# Tuning an antibody Fv against a helix-turn-helix protein

The target, a DNA-binding helix-turn-helix protein: MKTEIDRDLFRHRLYELMVEQNLSQYDLAREMRISVSALNNWFHLNHTPSKSSIKKLCIYFNVDSSYFLKENPD

The starting antibody Fv: VH: EVQLVESGGGLVQPGGSLRLSCAASGFTISSASIHWVRQAPGKGLEWVASIYPSFDYTSYADSVKGRFTISADTSKNTAYLQMNSLRAEDTAVYYCARLKLRISDGKPTLYFDYWGQGTLVTVSS VL: DIQMTQSPSSLSASVGDRVTITCRASQSIRSELAWYQQKPGKAPKLLIYSASNLQSGVPSRFSGSRSGTDFTLTISSLQPEDFATYYCQQLLSLPYTFGQGTKVEIK

Co-folded model of the target and the binder:
């Protein structure tokens, strides 16, 4: 089965990181240099983050990409 | 010291409603996520619902979706579970718990580090 | 949903015994697993996080390990205060499912 982005998992995991680092959505947009509207779409609309956006998040938070993805490695 | 104290349990008829409270002290709930976990008498643990109060972001188990609503009042440092359309299978001790995220060498891990003592909800005619 | 199958359902043991409890995930959860101890009338207490990391204040006789989707909680020398029910929990994805529990009873 091909890897599929689970929006609920992504949002949940992103919220956990933001809570841990005491970041608002505006703070995160500023720190990552992404639009506030892109963030709003991830949290409140049925938009899937791009691979590039996931990469930026992983670099910023210093976490593996698998933190945001529901992959089943063998 | 971190504490979570549940209240609001009691006896209620099927189809009835009840609101549980989870009062937090020793930390600010706006800087955490709060989860409800229940345990039917003599049975195991079942995750029920979660809220991230800073974001008003909620999630529910399929067994309670559409019937239960989790909420928070950050000014009272308290989370709530509004339970509607109660059924006999909702009979349980309801715990609230704090989810902790720990990051070590890029490896984030989650666990429930603090639990309340629980409040009993009995749904019986 | 990720199913957590815990075994045995119960066991009887004597003080000083080595006790092993296993938990199997229905799919990979990496190391996103916690172990809890629960005594009658009390809330669960965290023992192990991330499959093998001992929580602060938990005695070193408790340990956890992972082999693929199989997870093990070991008590190296059972003490009187260890008679309790033990639960595993996956924390990879919602819903955060628990195993059915293992009751450790005095022999």
């Amino acid at each position: 089965m091909k890897t599929e982005i689970d929006r609920d998992l992504f949002r949940h995991r992103l919220y956990e990181l933001m809570v841990e680092q005491n970041l608002s959505q505006y703070d995160l947009a500023r720190e990552m240099r992404i639009s506030v509207s892109a963030l709003n779409n991830w949290f409140h609309l049925n938009h899937t983050p791009s691979k590039s956006s996931i990469k930026k998040l992983c670099i910023y938070f210093n976490v593996d990409s698998s933190y945001f993805l529901k992959e089943n490695p063998d | 010291e971190v504490q979570l104290v549940e209240s609001g349990g009691g006896l209620v008829q099927p189809g009835g409603s009840l609101r549980l409270s989870c009062a937090a002290s020793g930390f600010t709930i706006s800087s955490a996520s709060i989860h409800w976990v229940r345990q039917a008498p003599g049975k195991g643990l079942e995750w029920v619902a979660s809220i991230y109060p800073s974001f008003d972001y909620t999630s529910y188990a399929d067994s309670v979706k559409g019937r239960f609503t989790i909420s928070a009042d950050t000014s009272k440092n308290t989370a709530y579970l509004q339970m509607n359309s109660l059924r006999a299978e909702d009979t349980a001790v309801y715990y609230c718990a704090r989810l902790k995220l720990r990051i070590s060498d890029g490896k984030p891990t989650l666990y429930f580090d603090y639990w309340g003592q629980g409040t009993l909800v009995t749904v019986s005619s | 949903d990720i199913q957590m199958t815990q075994s045995p359902s119960s066991l009887s043991a004597s003080v000083g015994d080595r006790v092993t409890i296993t938990c199997r995930a229905s799919q990979s959860i990496r190391s996103e697993l916690a172990w809890y101890q629960q005594k009658p009338g009390k809330a669960p207490k965290l023992l192990i996080y991330s499959a093998s990391n001992l929580q602060s204040g938990v005695p070193s006789r408790f340990s956890g390990s992972r082999s693929g989707t199989d997870f093990t909680l070991t008590i190296s020398s059972l003490q009187p205060e260890d008679f309790a029910t033990y639960y595993c929990q996956q924390l990879l994805s919602l819903p955060y499912t628990f195993g059915q529990g293992t009751k450790v009873e005095i022999k």

The site centered on a target helix carrying H12, R13, Y15 and E16, beside a stretch running from N62 to Y67. At the start, CDR-H2 lay against H12 and Y15, CDR-H3 reached from E16 to V63 and Y67, and CDR-L3 met H12 and R13.

Numbering is sequential along each chain; binder residues are marked VH or VL, and unmarked residues are the target's. Nothing was measured in a lab: structures and outcomes alike were computed. Each variant was compared with the baseline, the best design up to that point.

## Around E16 and the neighboring loop

The model suggested that S to N at VH position 33, with R to Y at VL position 30, hindered recognition of the target. VH S33 had hydrogen-bonded to E16, and VL R30 to the S66 backbone, despite sitting near the like-charged R13. The variant could not be placed reliably, so neither swap could be singled out.

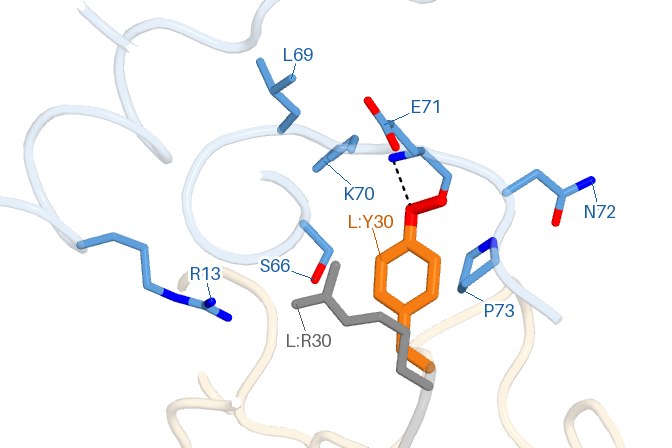
R to Y at VL position 30 near R13 and S66, with the old side chain gray, the new one orange and target residues blue. The close-ups each come from a single predicted structure, whose polar contacts are dashed; the text follows the consensus of the predictions, so the two can differ.

Applied to the baseline, L to F at VH position 99, G to N at VH position 106 and S to T at VL position 28 were predicted to be about binding-neutral. VH F99 still packed on E16. VH N106 kept the backbone hydrogen bond to D64 and added contacts with N62 and V63, while VL T28 lost a faint touch on N72 and P73. The extra contacts brought no net gain, and the baseline stood.

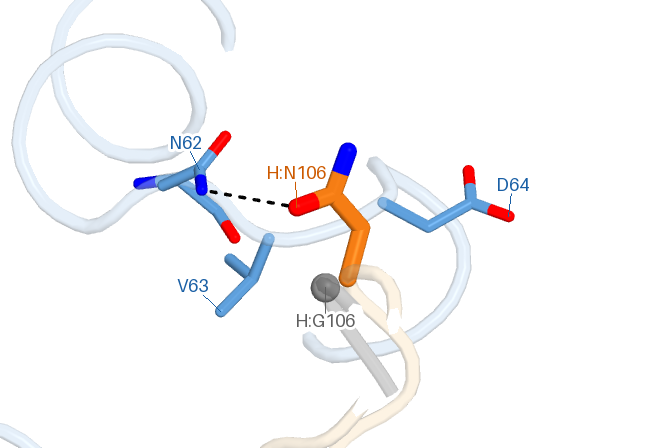
G to N at VH position 106, with N62, V63 and D64.

S to L at VH position 31 and Y to K at VH position 57 rendered the binder less potent in the prediction. VH S31 had only grazed V19, whereas VH Y57 had rested on H12 and Y15. No dependable complex emerged, but a flexible, charged lysine was plausibly a poor substitute for that ring.

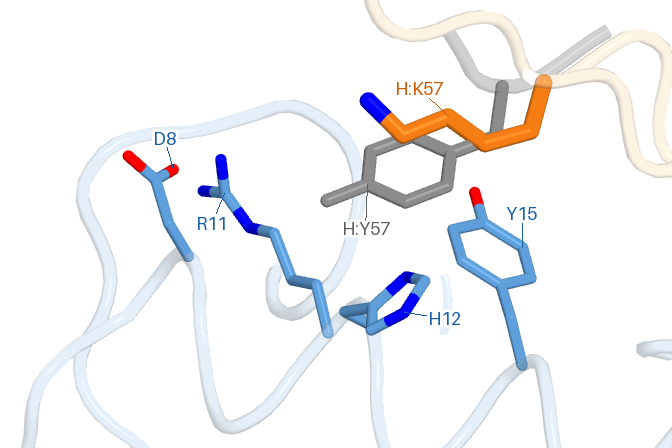
Y to K at VH position 57, with D8, R11, H12 and Y15.

S to T at VH position 31, with L to R at VH position 101, yielded a looser predicted binder. VH L101 had lain across E16, L17 and E20. Arginine might seem suited to two glutamates, but their stems and L17 also offer a greasy surface. With the binding geometry uncertain, lost packing remained only a possible cause.

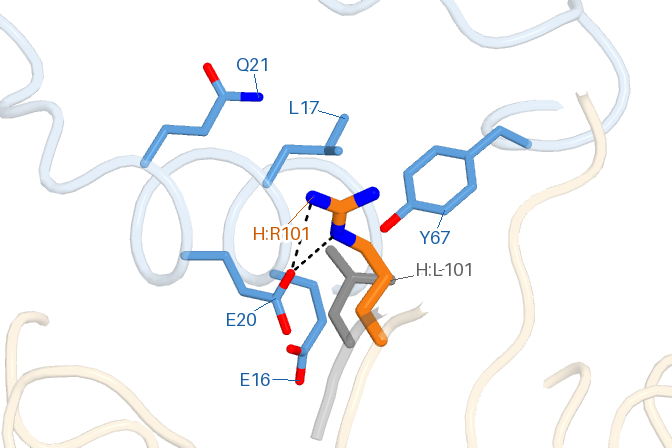
L to R at VH position 101, with E16, L17, E20, Q21 and Y67.

The model suggested that G to H at VH position 106, with L to F at VH position 110, impaired recognition. The glycine had bonded to the D64 backbone and the leucine had packed on E16. Both replacements added bulk, but the model settled on no trustworthy arrangement that could show crowding.

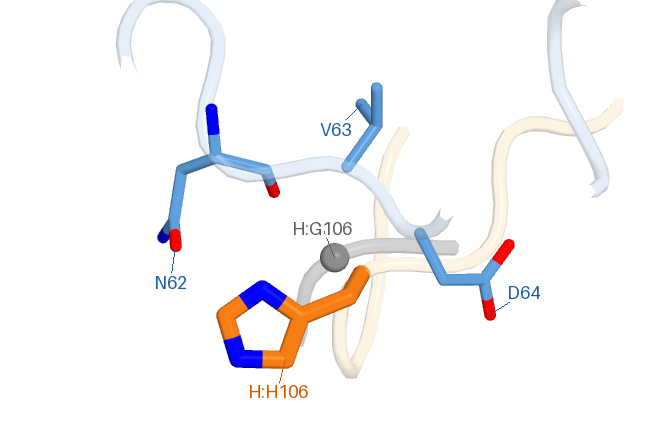
G to H at VH position 106, with N62, V63 and D64.

Applied to the baseline, G to H at VH position 106 and P to I at VH position 108 left predicted binding about level. VH H106 traded the D64 bond for bonds to N62, and VH I108 covered V63 and Y67 as proline had. Histidine was thus tolerable here, casting suspicion on VH F110 in the previous variant. Neither swap was kept.

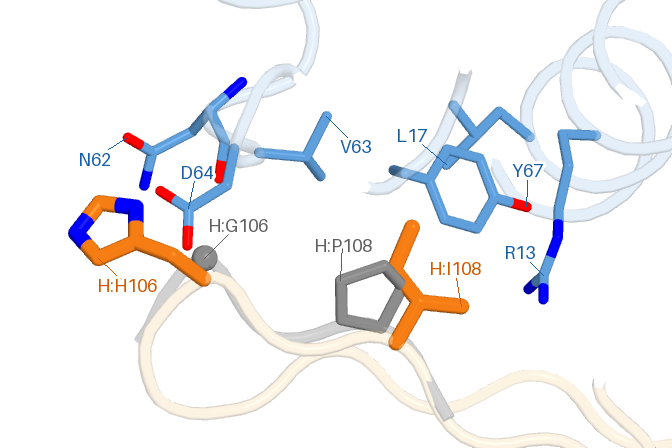
G to H at VH position 106 and P to I at VH position 108, with R13, L17, N62, V63, D64 and Y67.

## The face formed by H12, R13 and Y15

F to L at VH position 55, L to F at VH position 99 and L to I at VL position 92 made the binder less potent, as modelled, and left its placement unresolved. VH F55 had covered Y15, M18 and V19, while VL L92 had bonded to R13 through its backbone. Since VH F99 had been tolerated earlier, losing the VH F55 ring was a reasonable suspect.

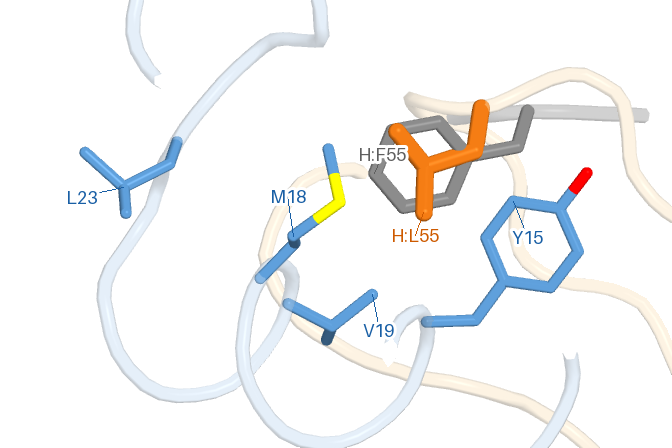
F to L at VH position 55, with Y15, M18, V19 and L23.

Y to F at VH position 57, with P to Y at VH position 108, yielded a far tighter predicted binder. Lacking the hydroxyl, VH F57 still packed on H12 and Y15 and also reached R11. VH Y108 left V63, stayed on Y67, and both packed on and hydrogen-bonded to R13. Nearby, VH S59 gained a bond to H12 and VH L110 touched R13. Either swap may have contributed, and both entered the new baseline.

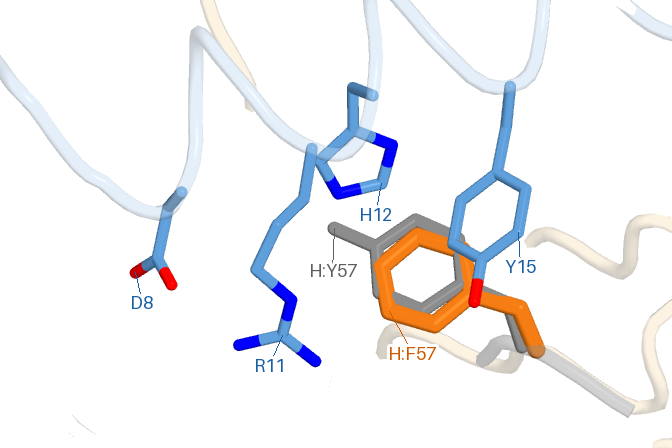
Y to F at VH position 57, with D8, R11, H12 and Y15.

The model suggested that G to L at VH position 106, L to W at VH position 110 and L to N at VL position 92 greatly hindered recognition. VH L106 lost the D64 bond, while VL N92 kept its backbone bond to R13. VH W110 reached Y67, but VH L101 lost that contact, VH Y108 its R13 bond and VH I103 its hold on V63. The large indole may have displaced its neighbors.

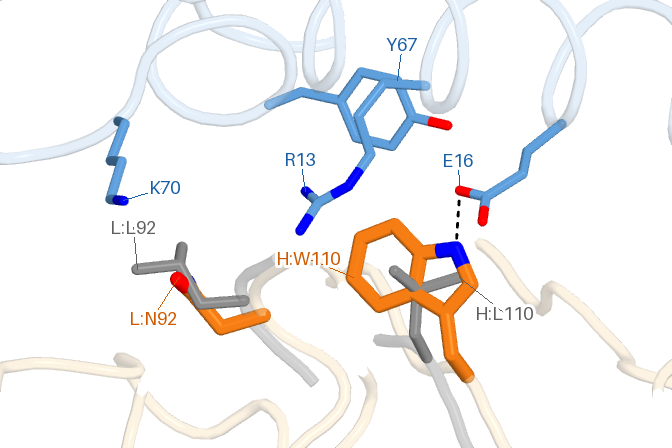
L to W at VH position 110 and L to N at VL position 92, with R13, E16, Y67 and K70.

Applied to the baseline, S to M at VH position 31, F to M at VH position 57 and Y to L at VH position 108 disfavored predicted binding. VH M31 packed on N22, VH M57 exchanged Y15 for F43, and VH L108 gave up R13 for L17 and V63. The new nonpolar contacts apparently did not make up for the two rings.

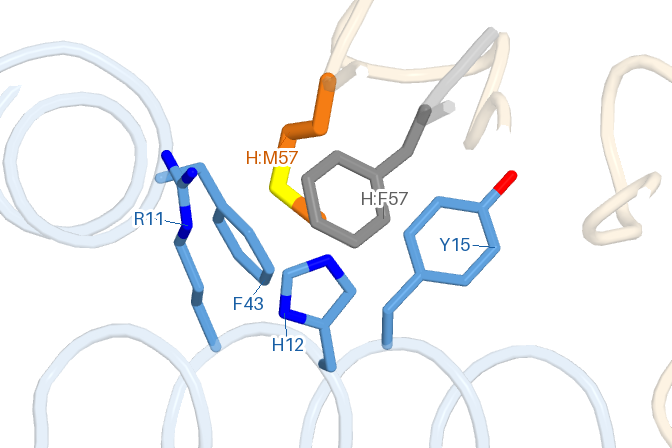
F to M at VH position 57, with R11, H12, Y15 and F43.

## Where CDR-H3 meets CDR-L3

L to E at VH position 110 and L to F at VL position 94 rendered the binder far less potent in the prediction. VH E110 formed a salt bridge with R13 but sat close to the negative E16, on which leucine had packed. VL F94 stayed on H12, and VH S59 lost its bond there. Repulsion may have outweighed the salt bridge in this arrangement.

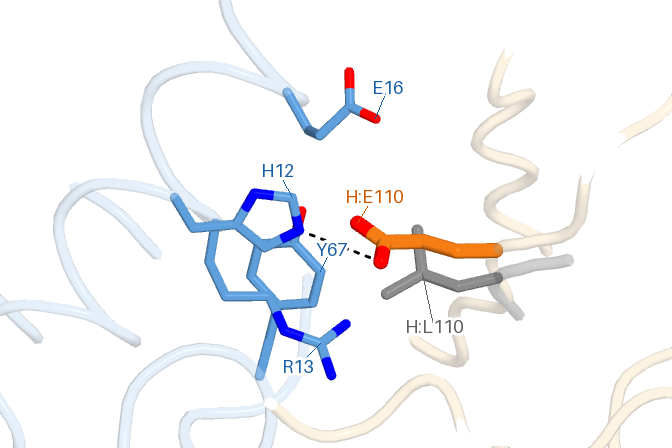
L to E at VH position 110, with H12, R13, E16 and Y67.

I to L at VH position 103, with L to F at VL position 94, yielded a looser modelled binder. VH I103 had packed on V63, which leucine merely brushed. VL F94 again lay on H12, while contacts with R11, V19 and Y67 slipped elsewhere. This thinner packing may have accounted for the decline.

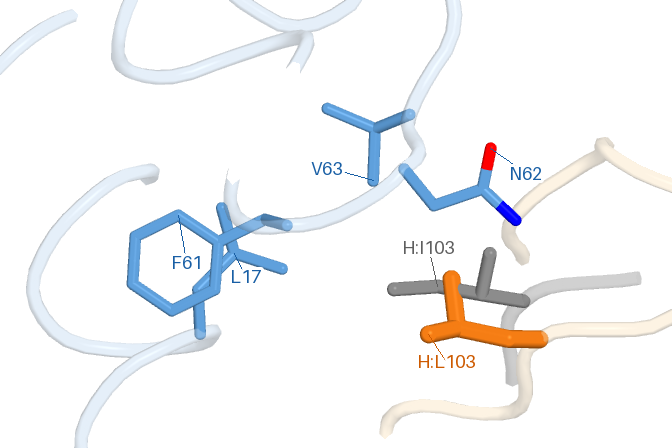
I to L at VH position 103, with L17, F61, N62 and V63.

The model suggested that F to S at VH position 57, with L to H at VL position 94, weakened recognition. The small serine kept only Y15, losing R11 and H12. VL H94 added a hydrogen bond to H12, but VL L91 lost its bond to R13. The result again fitted a preference for a ring at VH position 57.

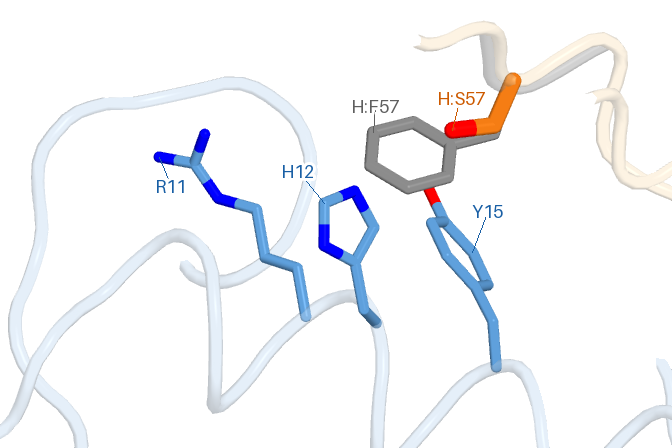
F to S at VH position 57, with R11, H12 and Y15.

Applied to the baseline, L to F at both VL positions 92 and 94 favored predicted binding. VL F92 kept the backbone bond to R13 and added packing on K70, whose long stem can suit an aromatic face. VL F94 remained on H12, and VL Y96 gained a bond to R13. Because VL F94 had appeared in two poorer variants, VL F92 was the likelier contributor, though it was never tested alone. Both swaps were carried forward.

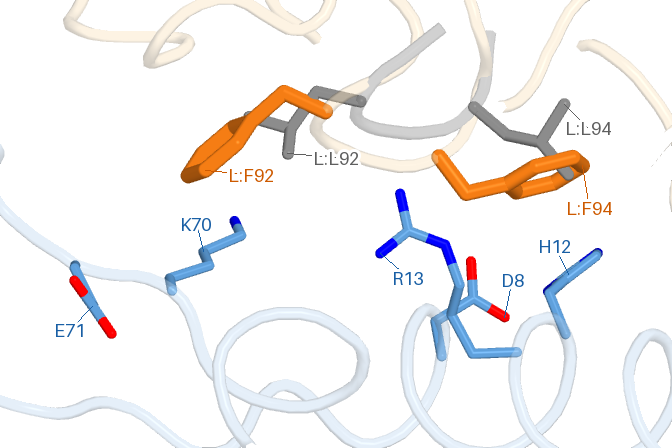
L to F at VL positions 92 and 94, with D8, H12, R13, K70 and E71.

I to L at VH position 103, Y to P at VH position 108 and L to E at VH position 110 rendered the binder more potent, as computed, and became the baseline. VH L103 left V63 and made only faint contacts, while the restored proline returned to V63 and Y67. This time VH E110 paired with R13 and hydrogen-bonded to H12 and Y67, with no close approach to E16. Removing the tyrosine may have given the glutamate room to settle, although VL position 92 also differed from the earlier attempt.

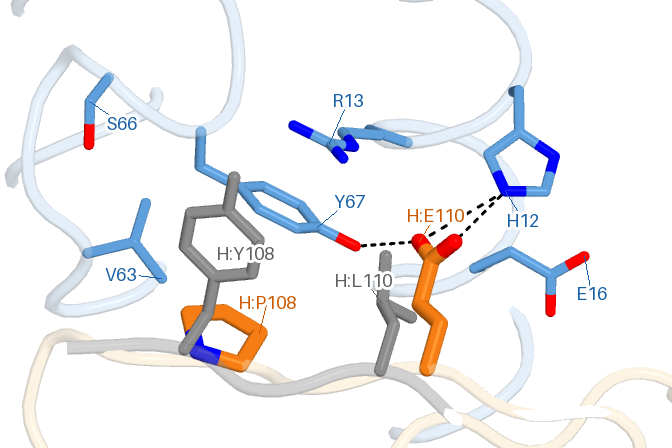
Y to P at VH position 108 and L to E at VH position 110, with H12, R13, E16, V63, S66 and Y67.

## The CDR-H1 and CDR-H2 edge

A to S at VH position 32, F to A at VH position 55 and L to Q at VH position 99 yielded a far looser predicted binder, with no credible docking geometry. VH A32 had bonded to Y15 through its backbone, VH F55 had covered Y15, M18, Q25 and F43, and VH L99 had packed on H12 and E16. Stripping away so much nonpolar surface was a likely cause, and the baseline stood.

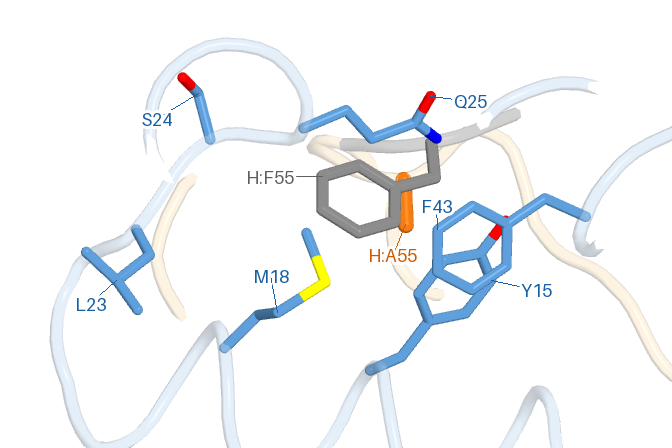
F to A at VH position 55, with Y15, M18, L23, S24, Q25 and F43.

## What the target wants from a binder

The best design overall was predicted to bind far better than the start, with a confidently modelled interface. It differed by VH F57, L103 and E110 and by VL F92 and F94.

Its sequence: VH: EVQLVESGGGLVQPGGSLRLSCAASGFTISSASIHWVRQAPGKGLEWVASIYPSFDFTSYADSVKGRFTISADTSKNTAYLQMNSLRAEDTAVYYCARLKLRLSDGKPTEYFDYWGQGTLVTVSS VL: DIQMTQSPSSLSASVGDRVTITCRASQSIRSELAWYQQKPGKAPKLLIYSASNLQSGVPSRFSGSRSGTDFTLTISSLQPEDFATYYCQQLFSFPYTFGQGTKVEIK

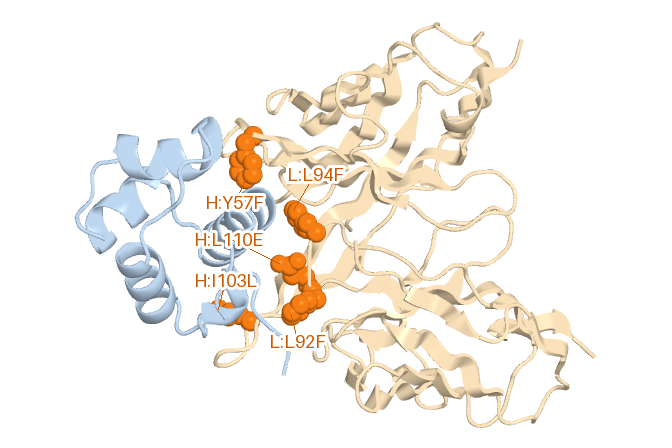
The final complex, with the target pale blue, the binder pale orange and side chains that differ from the start as orange spheres.

The predictions favored aromatic cover around Y15, from VH Y52, F55 and F57, and leucines at VH positions 99 and 101 along the helix. They favored polar partners for H12 and R13: VH E110, VL Y96 and the backbones of VL L91 and F92. VH S33 supplied a hydrogen bond to E16, VH P108 covered V63 and Y67, and VL F94 packed on D8, L9 and H12.

They disfavored variants with nonaromatic residues at VH positions 55 or 57, arginine at VH position 101, or large rings at VH position 110. Glutamate there was favored only with proline at VH position 108, when it reached R13 and stayed clear of E16. Because swaps always came in groups, these preferences remained inferences about combinations.